Substitutions in a nanobody against a copper transport protein

Target, copper transport protein from Rhodobacterales (possibly one domain of it): MKYLIATLATALSLSAAPAIAHGMLSGSEPTDGEVLTEAPEAVLLEFSEDLEPALSKVTVTDSTGAPVETAAPVTDEGANTLRLDLPEIAPGTYKVDWSVTSVDTHSTSGSYSFTLN
Binder, starting nanobody: DVQLVESGGGLVQPGGSLRLSCAASGRTISNYIMGWFRQAPGKAREFVVAISGSGRTYDAVSLEGRFTISRDNAKNTVYLQINSLRPEDTAVYYCASARGLRLDLERFLENIEYWGQGTLVTVSS

Structure prediction before any mutation:
Amino acid sequence: MKYLIATLATALSLSAAPAIAHGMLSGSEPTDGEVLTEAPEAVLLEFSEDLEPALSKVTVTDSTGAPVETAAPVTDEGANTLRLDLPEIAPGTYKVDWSVTSVDTHSTSGSYSFTLN
Amino acid sequence: DVQLVESGGGLVQPGGSLRLSCAASGRTISNYIMGWFRQAPGKAREFVVAISGSGRTYDAVSLEGRFTISRDNAKNTVYLQINSLRPEDTAVYYCASARGLRLDLERFLENIEYWGQGTLVTVSS
């Protein structure tokens, strides 16, 4: 029932600066490294701040580097979650690349992967 | 302006079935956790079932699978199918909407942003 949350308790090895968290990825579905047995309907990404969806991009590539054709990601305006609807995809490992702009106008990017068996 | 409107409540006989609907406006339900709660007379509101944005479902173990959530994204509507109704299921049933990707039941109530007005289900005794 517990979240797997990285603790912020390592004060001696880190000085925790005030977080200037400009739209950092705080969760995803599928999660990074997840192995699925059923194809997901969509990729969902949750961010630490509300986003400008028109200024945000999500792309999915298969194991050969070919793009999975998708429409633009969607969400309610000013929300912190993006939904990217997926077509029917074949088994394989997929890379998700994201680039978002938060409502405070800063941009961030990252990537992760999931596998469909 | 987000609104959740439940419908489908009524008087039913024990052993019967009922399907409740929750029509949402102002929010695209597939981007949020949607859930059902109920409140029996004189009791605290309790969690019944939820569906995440990715379509994963979560239900209260004590209800033994008699309650099934589903949704129709095109109609922006969430459903609650209640089977094998018992007098103990008599309650007002509420639809709720929360941010987040995964349901942690301990935190679900803390993340609810909107509640519906509720629909009454009465199971005759």
């Amino acid at each position: 029932m517990k979240y797997l949350i990285a603790t912020l308790a390592t004060a001696l090895s880190l000085s925790a600066a005030p977080a200037i968290a400009h739209g950092m990825l705080s969760g995803s579905e599928p999660t990074d490294g997840e192995v699925l047995t059923e194809a997901p309907e969509a990729v969902l990404l949750e961010f630490s701040e509300d986003l400008e969806p028109a200024l945000s991009k999500v792309t999915v590539t298969d194991s050969t580097g070919a793009p999975v054709e998708t429409a633009a990601p969607v969400t309610d305006e000013g929300a912190n979650t993006l939904r990217l609807d997926l077509p029917e995809i074949a088994p394989g490992t997929y890379k998700v690349d994201w680039s978002v702009t938060s409502v405070d106008t800063h941009s961030t990017s990252g990537s992760y992967s999931f596998t469909l068996n | 302006d987000v609104q959740l409107v439940e419908s489908g409540g009524g008087l039913v006989q024990p052993g019967g079935s009922l399907r409740l609907s929750c029509a949402a406006s102002g929010r695209t339900i597939s981007n949020y956790i949607m859930g059902w709660f109920r409140q029996a007379p004189g009791k605290a509101r309790e969690f019944v079932v939820a569906i995440s944005g990715s379509g994963r479902t979560y239900d209260a173990v004590s209800l033994e699978g008699r309650f099934t959530i589903s949704r129709d994204n095109a109609k922006n509507t969430v459903y609650l199918q209640i089977n094998s109704l018992r007098p103990e299921d008599t309650a007002v049933y509420y639809c709720a909407s929360a941010r987040g990707l995964r349901l942690d039941l301990e935190r679900f109530l803390e993340n609810i942003e909107y509640w519906g007005q509720g629909t009454l289900v009465t199971v005759s005794s």

Residues are numbered sequentially along each chain as shown, not by an antibody scheme. Every structure and outcome below is computed: it records how a structure prediction model sees the interface, and nothing here was measured in a laboratory.

The site on the target combines strand residues, among them Gly27, Ser28, Glu29, Leu44, Glu46, Thr81 and Arg83, with loop residues such as Glu34, Glu41, Asp76 and Glu77. It is rich in acidic side chains, with Arg83 as a basic exception and Leu44 as a greasy patch.

In the starting model, the nanobody's CDR1 meets Asp76 and Arg83. Thr28 hydrogen-bonds to Asp76 through both backbone and side chain, Tyr32 bonds to and rests against Asp76, and Ser30 lies on Arg83 and bonds to it through its backbone. In CDR2, the backbone of Gly53 bonds to Arg83, Ser54 bonds to Glu29, and Arg56 forms a salt bridge with Glu34. Framework Arg71 pairs with Glu41 but sits close to the like-charged Arg83. In CDR3, Leu101 covers Gly27, Ser28, Leu44 and Glu46.

This design is the first baseline. Each mutant is compared with the current baseline, and replaces it only if it is predicted to be better.

1. What does Asn31→Thr do, in the middle of CDR1? Prediction: predicted affinity rises, and the mutant becomes the baseline. Asn31 only grazes the target's Thr75, Asp76 and Arg83, whereas Thr31 settles against Thr81 and Arg83. A likely reason is that threonine, part polar and part greasy, suits this mixed surface better than the fully polar asparagine.

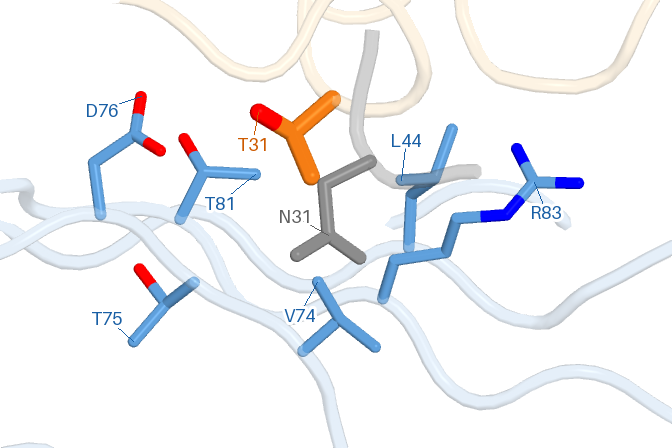
Asn31→Thr in close-up, with the old side chain gray, the new one orange, and the target's Leu44, Val74, Thr75, Asp76, Thr81 and Arg83 blue. In every panel, a dashed line is a polar contact in that particular model; the text goes by what most predictions agree on, which may be fewer bonds.

2. What follows from Gly53→Asp in CDR2, which puts an acidic side chain near a basic target residue? Prediction: predicted affinity falls sharply, and the baseline stays. Gly53 has no side chain and bonds to the target's Arg83 through its backbone. For the mutant, the model commits to no placement, so any new contacts can't be read. Opposite charge evidently does not rescue it; perhaps there is little room here for a side chain.

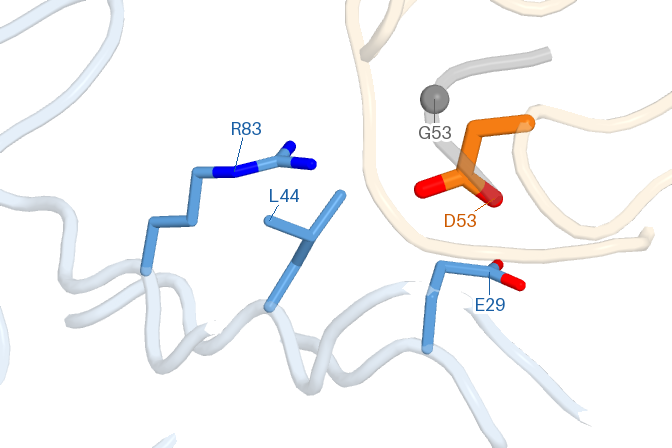
Gly53→Asp in close-up, with the target's Glu29, Leu44 and Arg83.

3. Arg56→Lys, also in CDR2, keeps the positive charge. How does it fare? Prediction: predicted binding is far weaker, so the baseline is unchanged. Arg56 makes a salt bridge with the target's Glu34, and the model offers no trustworthy pose in which to look for a lysine equivalent. Positive charge alone appears not to be enough at this position.

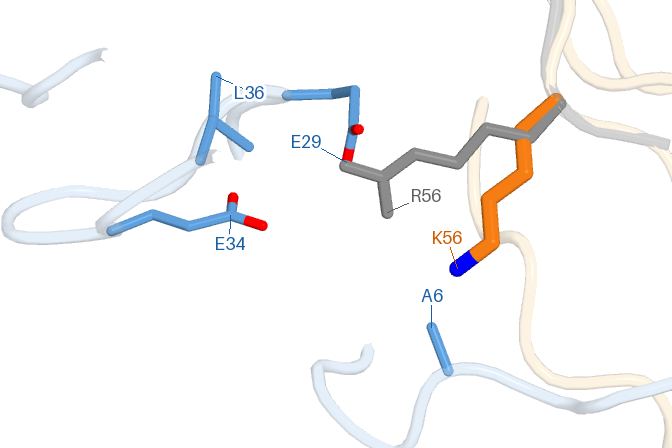
Arg56→Lys laid onto the earlier design's pose, with the target's Ala6, Glu29, Glu34 and Leu36.

4. What if the same change is paired with one in CDR1, as Gly26→Asp/Arg56→Lys? Prediction: a large fall in predicted affinity, and the baseline holds. Gly26 merely brushes the target's Asp76, while Arg56 holds the salt bridge with Glu34. The model again settles on no reliable pose. Arg56→Lys already fares this badly alone, so the pair says little about Gly26→Asp, though a second acid near Asp76 would not be expected to help.

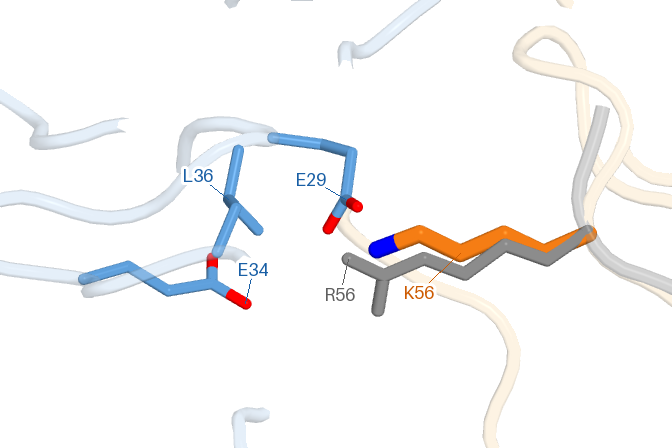
Arg56→Lys from the double mutant laid onto the earlier design's pose, with the target's Glu29, Glu34 and Leu36.

5. In CDR3, what does Leu101→Thr do? Prediction: predicted binding is much weaker, and the baseline remains. Leu101 lies across the target's Gly27, Ser28, Glu29, Leu44 and Glu46. The threonine mutant has no pose the model stands behind. The probable cost is greasy surface: threonine is smaller and more polar, so it has less to offer Leu44.

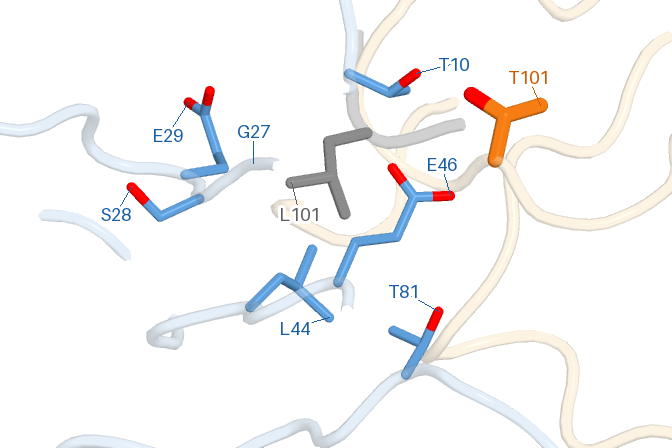
Leu101→Thr laid onto the earlier design's pose, with the target's Thr10, Gly27, Ser28, Glu29, Leu44, Glu46 and Thr81.

6. What happens with Arg27→Asn, near the start of CDR1? Prediction: predicted affinity rises, and this mutant is the new baseline. Arg27 hardly meets the target's Asp76, despite the opposite charges. Asn27 rests on Glu77 and its side chain bonds to that residue's backbone. Nearby, Ser30 gains backbone and side-chain bonds to Asp76, and Thr31 gains a backbone bond to it, while both give up their packing on Arg83. A compact polar side chain seems to suit this spot better than a long charged one.

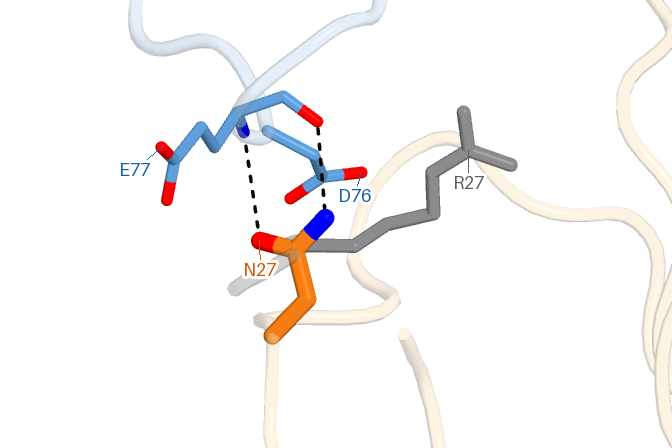
Arg27→Asn in close-up, with the target's Asp76 and Glu77.

7. The same position can also take an aromatic ring. What does Asn27→Tyr do? Prediction: predicted binding is weaker, and the baseline keeps its place. Tyr27 still lies against the target's Glu77 but loses the bond to its backbone. Thr28 loses its bond to Asp76, and Ser30 loses both of its own. The bulkier ring may be what disturbs this network.

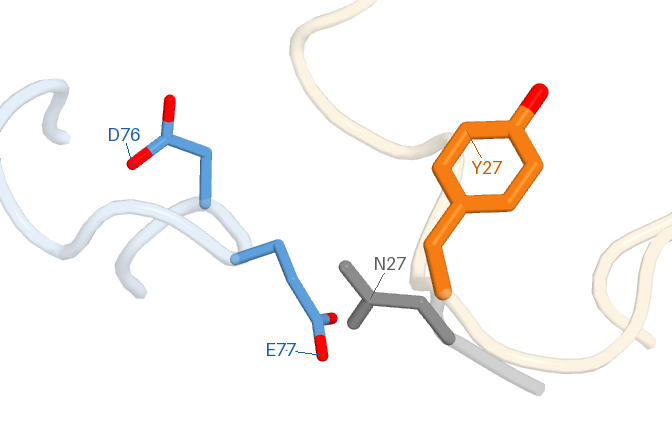
Asn27→Tyr in close-up, with the target's Asp76 and Glu77.

8. Back in CDR2, what does Arg56→Tyr do? Prediction: predicted affinity drops steeply, leaving the baseline as it was. In this baseline, Arg56 rests on the target's Glu29 and forms salt bridges with both Glu29 and Glu34. Tyrosine is neutral at ordinary pH and cannot replace them, which is the likely problem. The model finds no dependable pose for the mutant.

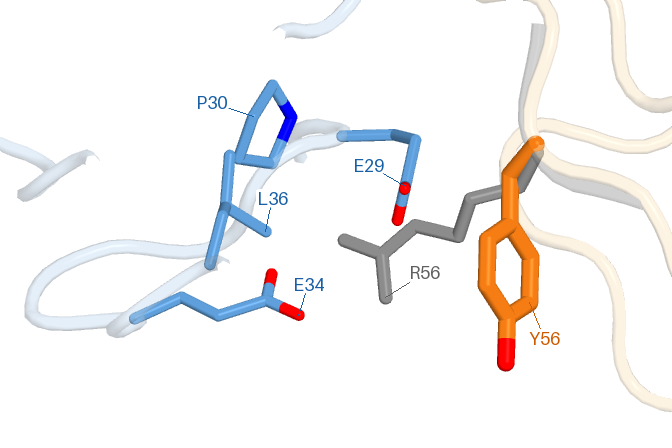
Arg56→Tyr laid onto the earlier design's pose, with the target's Glu29, Pro30, Glu34 and Leu36.

9. Tyr58→Lys/Arg107→Leu changes CDR2 and CDR3 together. What is the effect? Prediction: predicted binding is stronger, and the double mutant becomes the baseline. None of the four side chains, old or new, has a lasting contact with the target, so the contacts don't explain the gain. Nor can it be divided between the two substitutions, which were not tested apart.

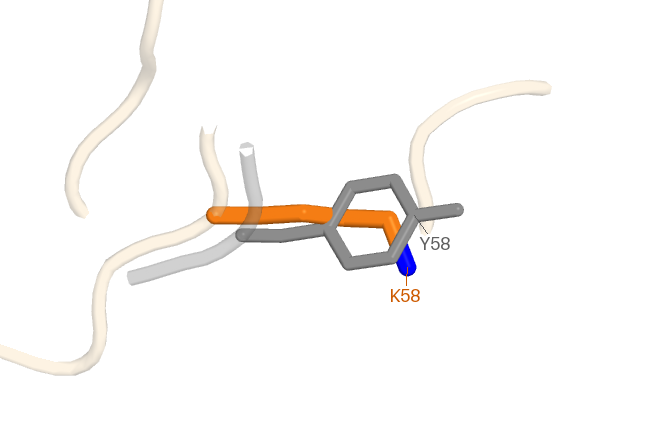
Tyr58→Lys in close-up, with no target residue near enough to be drawn.

10. What does Thr31→Gly do in CDR1? Prediction: predicted affinity falls a long way, and the baseline stands. Thr31 now bonds to the target's Asp76 through backbone and side chain, and lies against Asp76 and Thr81. Glycine has no side chain to bond or pack with, which probably accounts for much of the loss. No pose of the mutant is firm enough to show what remains.

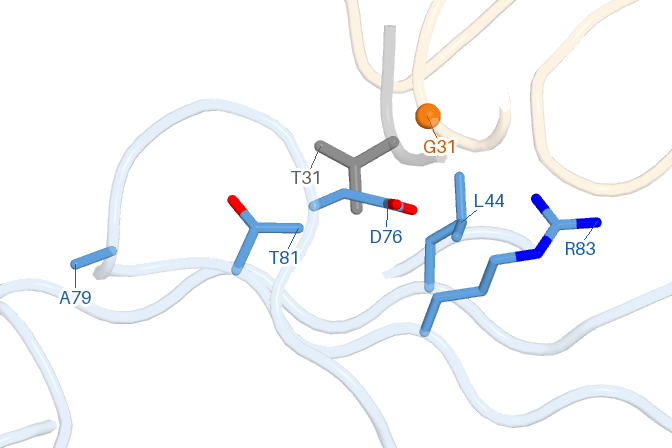
Thr31→Gly in close-up, with the target's Leu44, Asp76, Ala79, Thr81 and Arg83.

11. How does Ile29→Val/Gly55→Gln, one substitution in CDR1 and one in CDR2, turn out? Prediction: predicted binding is far weaker, and the baseline is kept. Ile29 only skims the target's Asp76, and Gly55 only skims Glu41. Such light contacts don't account for so large a fall, and the model gives no solid pose to consult. Which substitution matters more remains open.

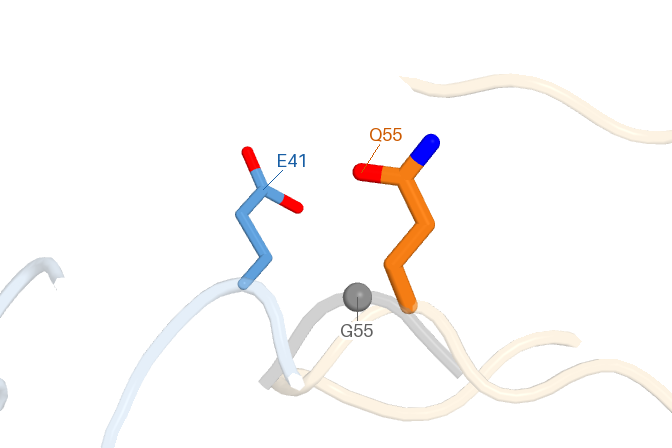
Gly55→Gln in close-up, with the target's Glu41.

12. Thr28→Asn swaps one polar CDR1 residue for another. What changes? Prediction: a large drop in predicted affinity, with no change of baseline. Thr28 bonds to the target's Asp76, but Asn28 only brushes Thr75 and Glu77. Asn27 loses its bond to the backbone of Glu77, and Ser30 loses its bonds to Asp76, gaining only packing on Arg83. Polarity alone seems insufficient here; asparagine's different size and shape may upset the neighboring bonds.

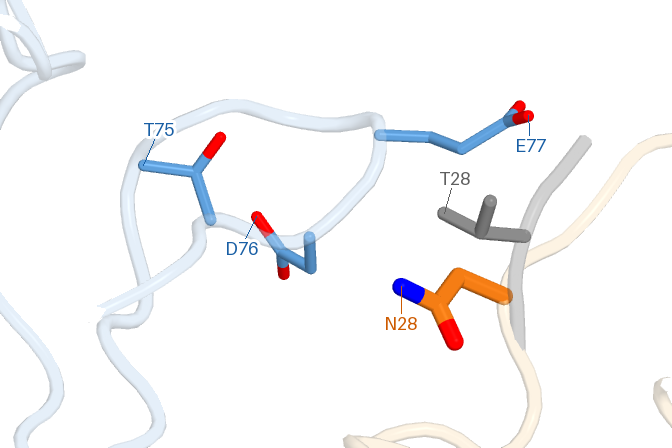
Thr28→Asn in close-up, with the target's Thr75, Asp76 and Glu77.

13. What does Arg56→His do? Prediction: predicted binding weakens greatly, and the baseline is untouched. Arg56 has salt bridges with the target's Glu29 and Glu34 to lose. Histidine is shorter and mostly uncharged at neutral pH, so it is probably a poor partner for two acids. The model's pose is too uncertain to show what the ring does instead.

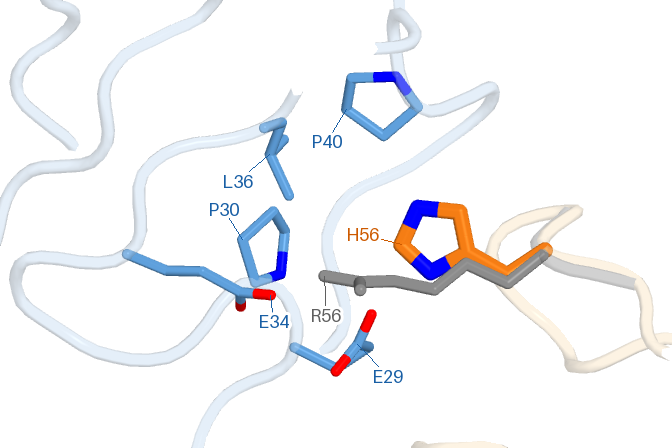
Arg56→His laid onto the earlier design's pose, with the target's Glu29, Pro30, Glu34, Leu36 and Pro40.

14. Arg56→Tyr returns, now alongside Lys58 and Leu107. Does the new background matter? Prediction: predicted affinity again falls heavily, and the baseline carries on. The same salt bridges to the target's Glu29 and Glu34 are at stake, and once more no pose can be relied on. The missing positive charge remains the simplest explanation.

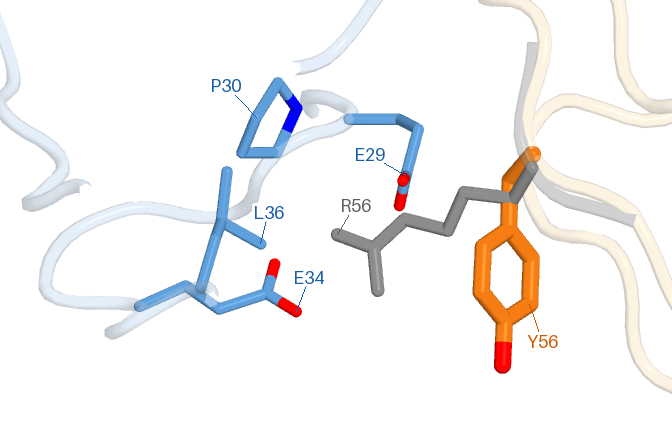
Arg56→Tyr in the newer background, laid onto the earlier design's pose, with the target's Glu29, Pro30, Glu34 and Leu36.

15. What does Gly53→Trp/Ser54→His do to the tip of CDR2? Prediction: predicted binding is much weaker, and the baseline survives. Gly53 bonds to the target's Arg83 through its backbone; Ser54 bonds to Glu29 and, backbone to backbone, to Glu41. Two small residues become two bulky rings, which may not fit so close to the target. The model can't place the mutant with confidence, and the pair can't be separated.

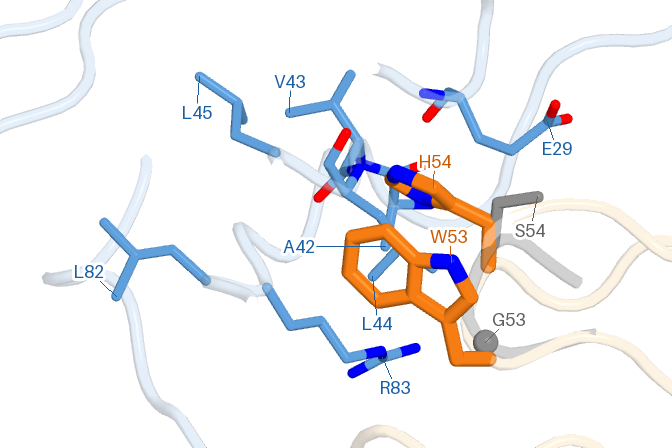
Gly53→Trp/Ser54→His laid onto the earlier design's pose, with the target's Glu29, Ala42, Val43, Leu44, Leu45, Leu82 and Arg83.

16. Tyr32→Gln/Arg56→Met removes a ring from CDR1 and a charge from CDR2. With what result? Prediction: predicted affinity plunges, and the baseline is retained. Tyr32 lies against the target's Asp76, which Gln32 barely reaches. Met56 loses the salt bridges to Glu29 and Glu34 and only skims Glu29 and Glu38, while Leu101 lets go of Glu29. Uncharged methionine can't pair with acids, a likely part of the loss, but glutamine's share is unknown.

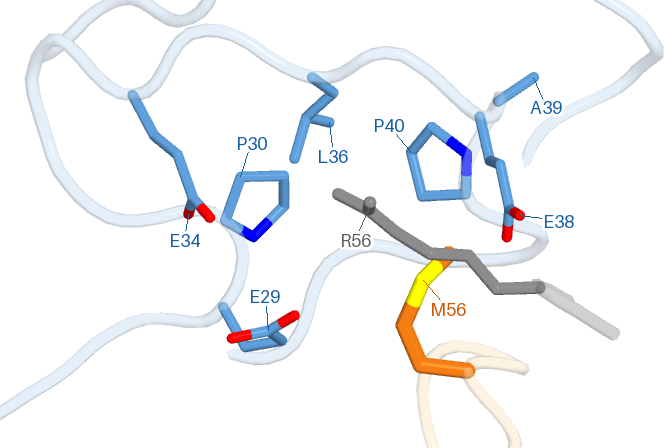
Arg56→Met in close-up, with the target's Glu29, Pro30, Glu34, Leu36, Glu38, Ala39 and Pro40.

17. What does Ile33→Phe do at the end of CDR1? Prediction: predicted binding is far weaker, and the baseline stays in place. Ile33 has no lasting contact with the target, so lost contacts can't explain the result, and the mutant's pose is not dependable. The larger ring might disturb the loop from within, but that is a guess.

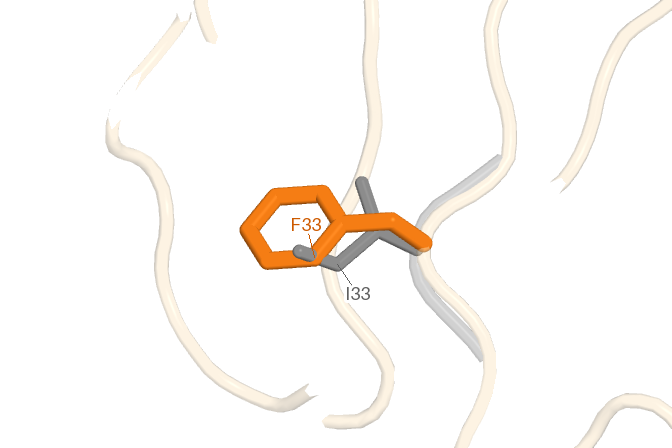
Ile33→Phe laid onto the earlier design's pose, with no target residue near enough to be drawn.

The best design is therefore the baseline from the Tyr58→Lys/Arg107→Leu mutant, which also carries Asn31→Thr and Arg27→Asn. Its predicted affinity is far above the starting design's, though the modelled interface is only moderately confident.

Final nanobody: DVQLVESGGGLVQPGGSLRLSCAASGNTISTYIMGWFRQAPGKAREFVVAISGSGRTKDAVSLEGRFTISRDNAKNTVYLQINSLRPEDTAVYYCASARGLRLDLELFLENIEYWGQGTLVTVSS

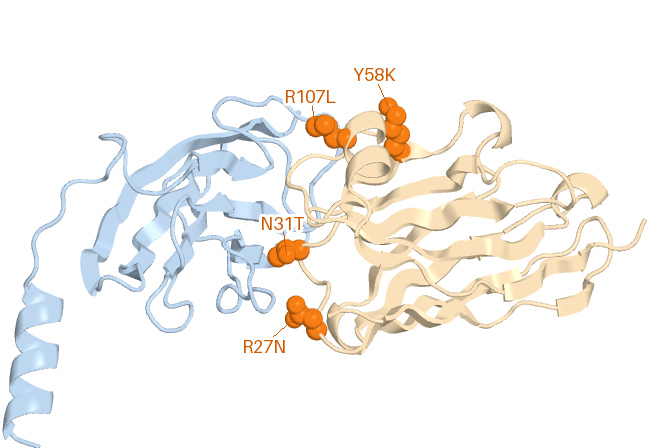
The whole final complex, with the target pale blue, the binder pale orange, and the side chains that differ from the start shown as orange spheres.

What does this target want from a binder? The predictions favor a CDR1 of compact polar residues around Asp76 and Glu77. Asparagine does better at 27 than arginine or tyrosine, threonine better at 28 than asparagine, and threonine better at 31 than asparagine or glycine. Polar residues are thus not interchangeable: asparagine is favored at 27 but not at its neighbors 28 and 31.

In CDR2, they favor arginine at 56, facing Glu29 and Glu34. Lysine, histidine and tyrosine each fare far worse alone, as does methionine alongside Tyr32→Gln. Glycine is favored at 53, where aspartate fails alone and tryptophan fails in a pair. In CDR3, they favor a greasy leucine at 101 over threonine, facing Leu44 and its neighbors. Arg102, never varied, also forms salt bridges with Glu29 and Glu34 in the final model.

Some lessons stay tentative. Ser54 and Tyr32 make contacts worth keeping, but were changed only in pairs, as were Gly26, Ile29 and Gly55. Positions away from the target matter too: Ile33→Phe is predicted to be costly, and Lys58 with Leu107 helpful, for reasons the contacts don't show. Above all, the predictions advise against removing the arginine that faces the acids, adding bulk at the tip of CDR2, or disturbing the CDR1 bonds to Asp76.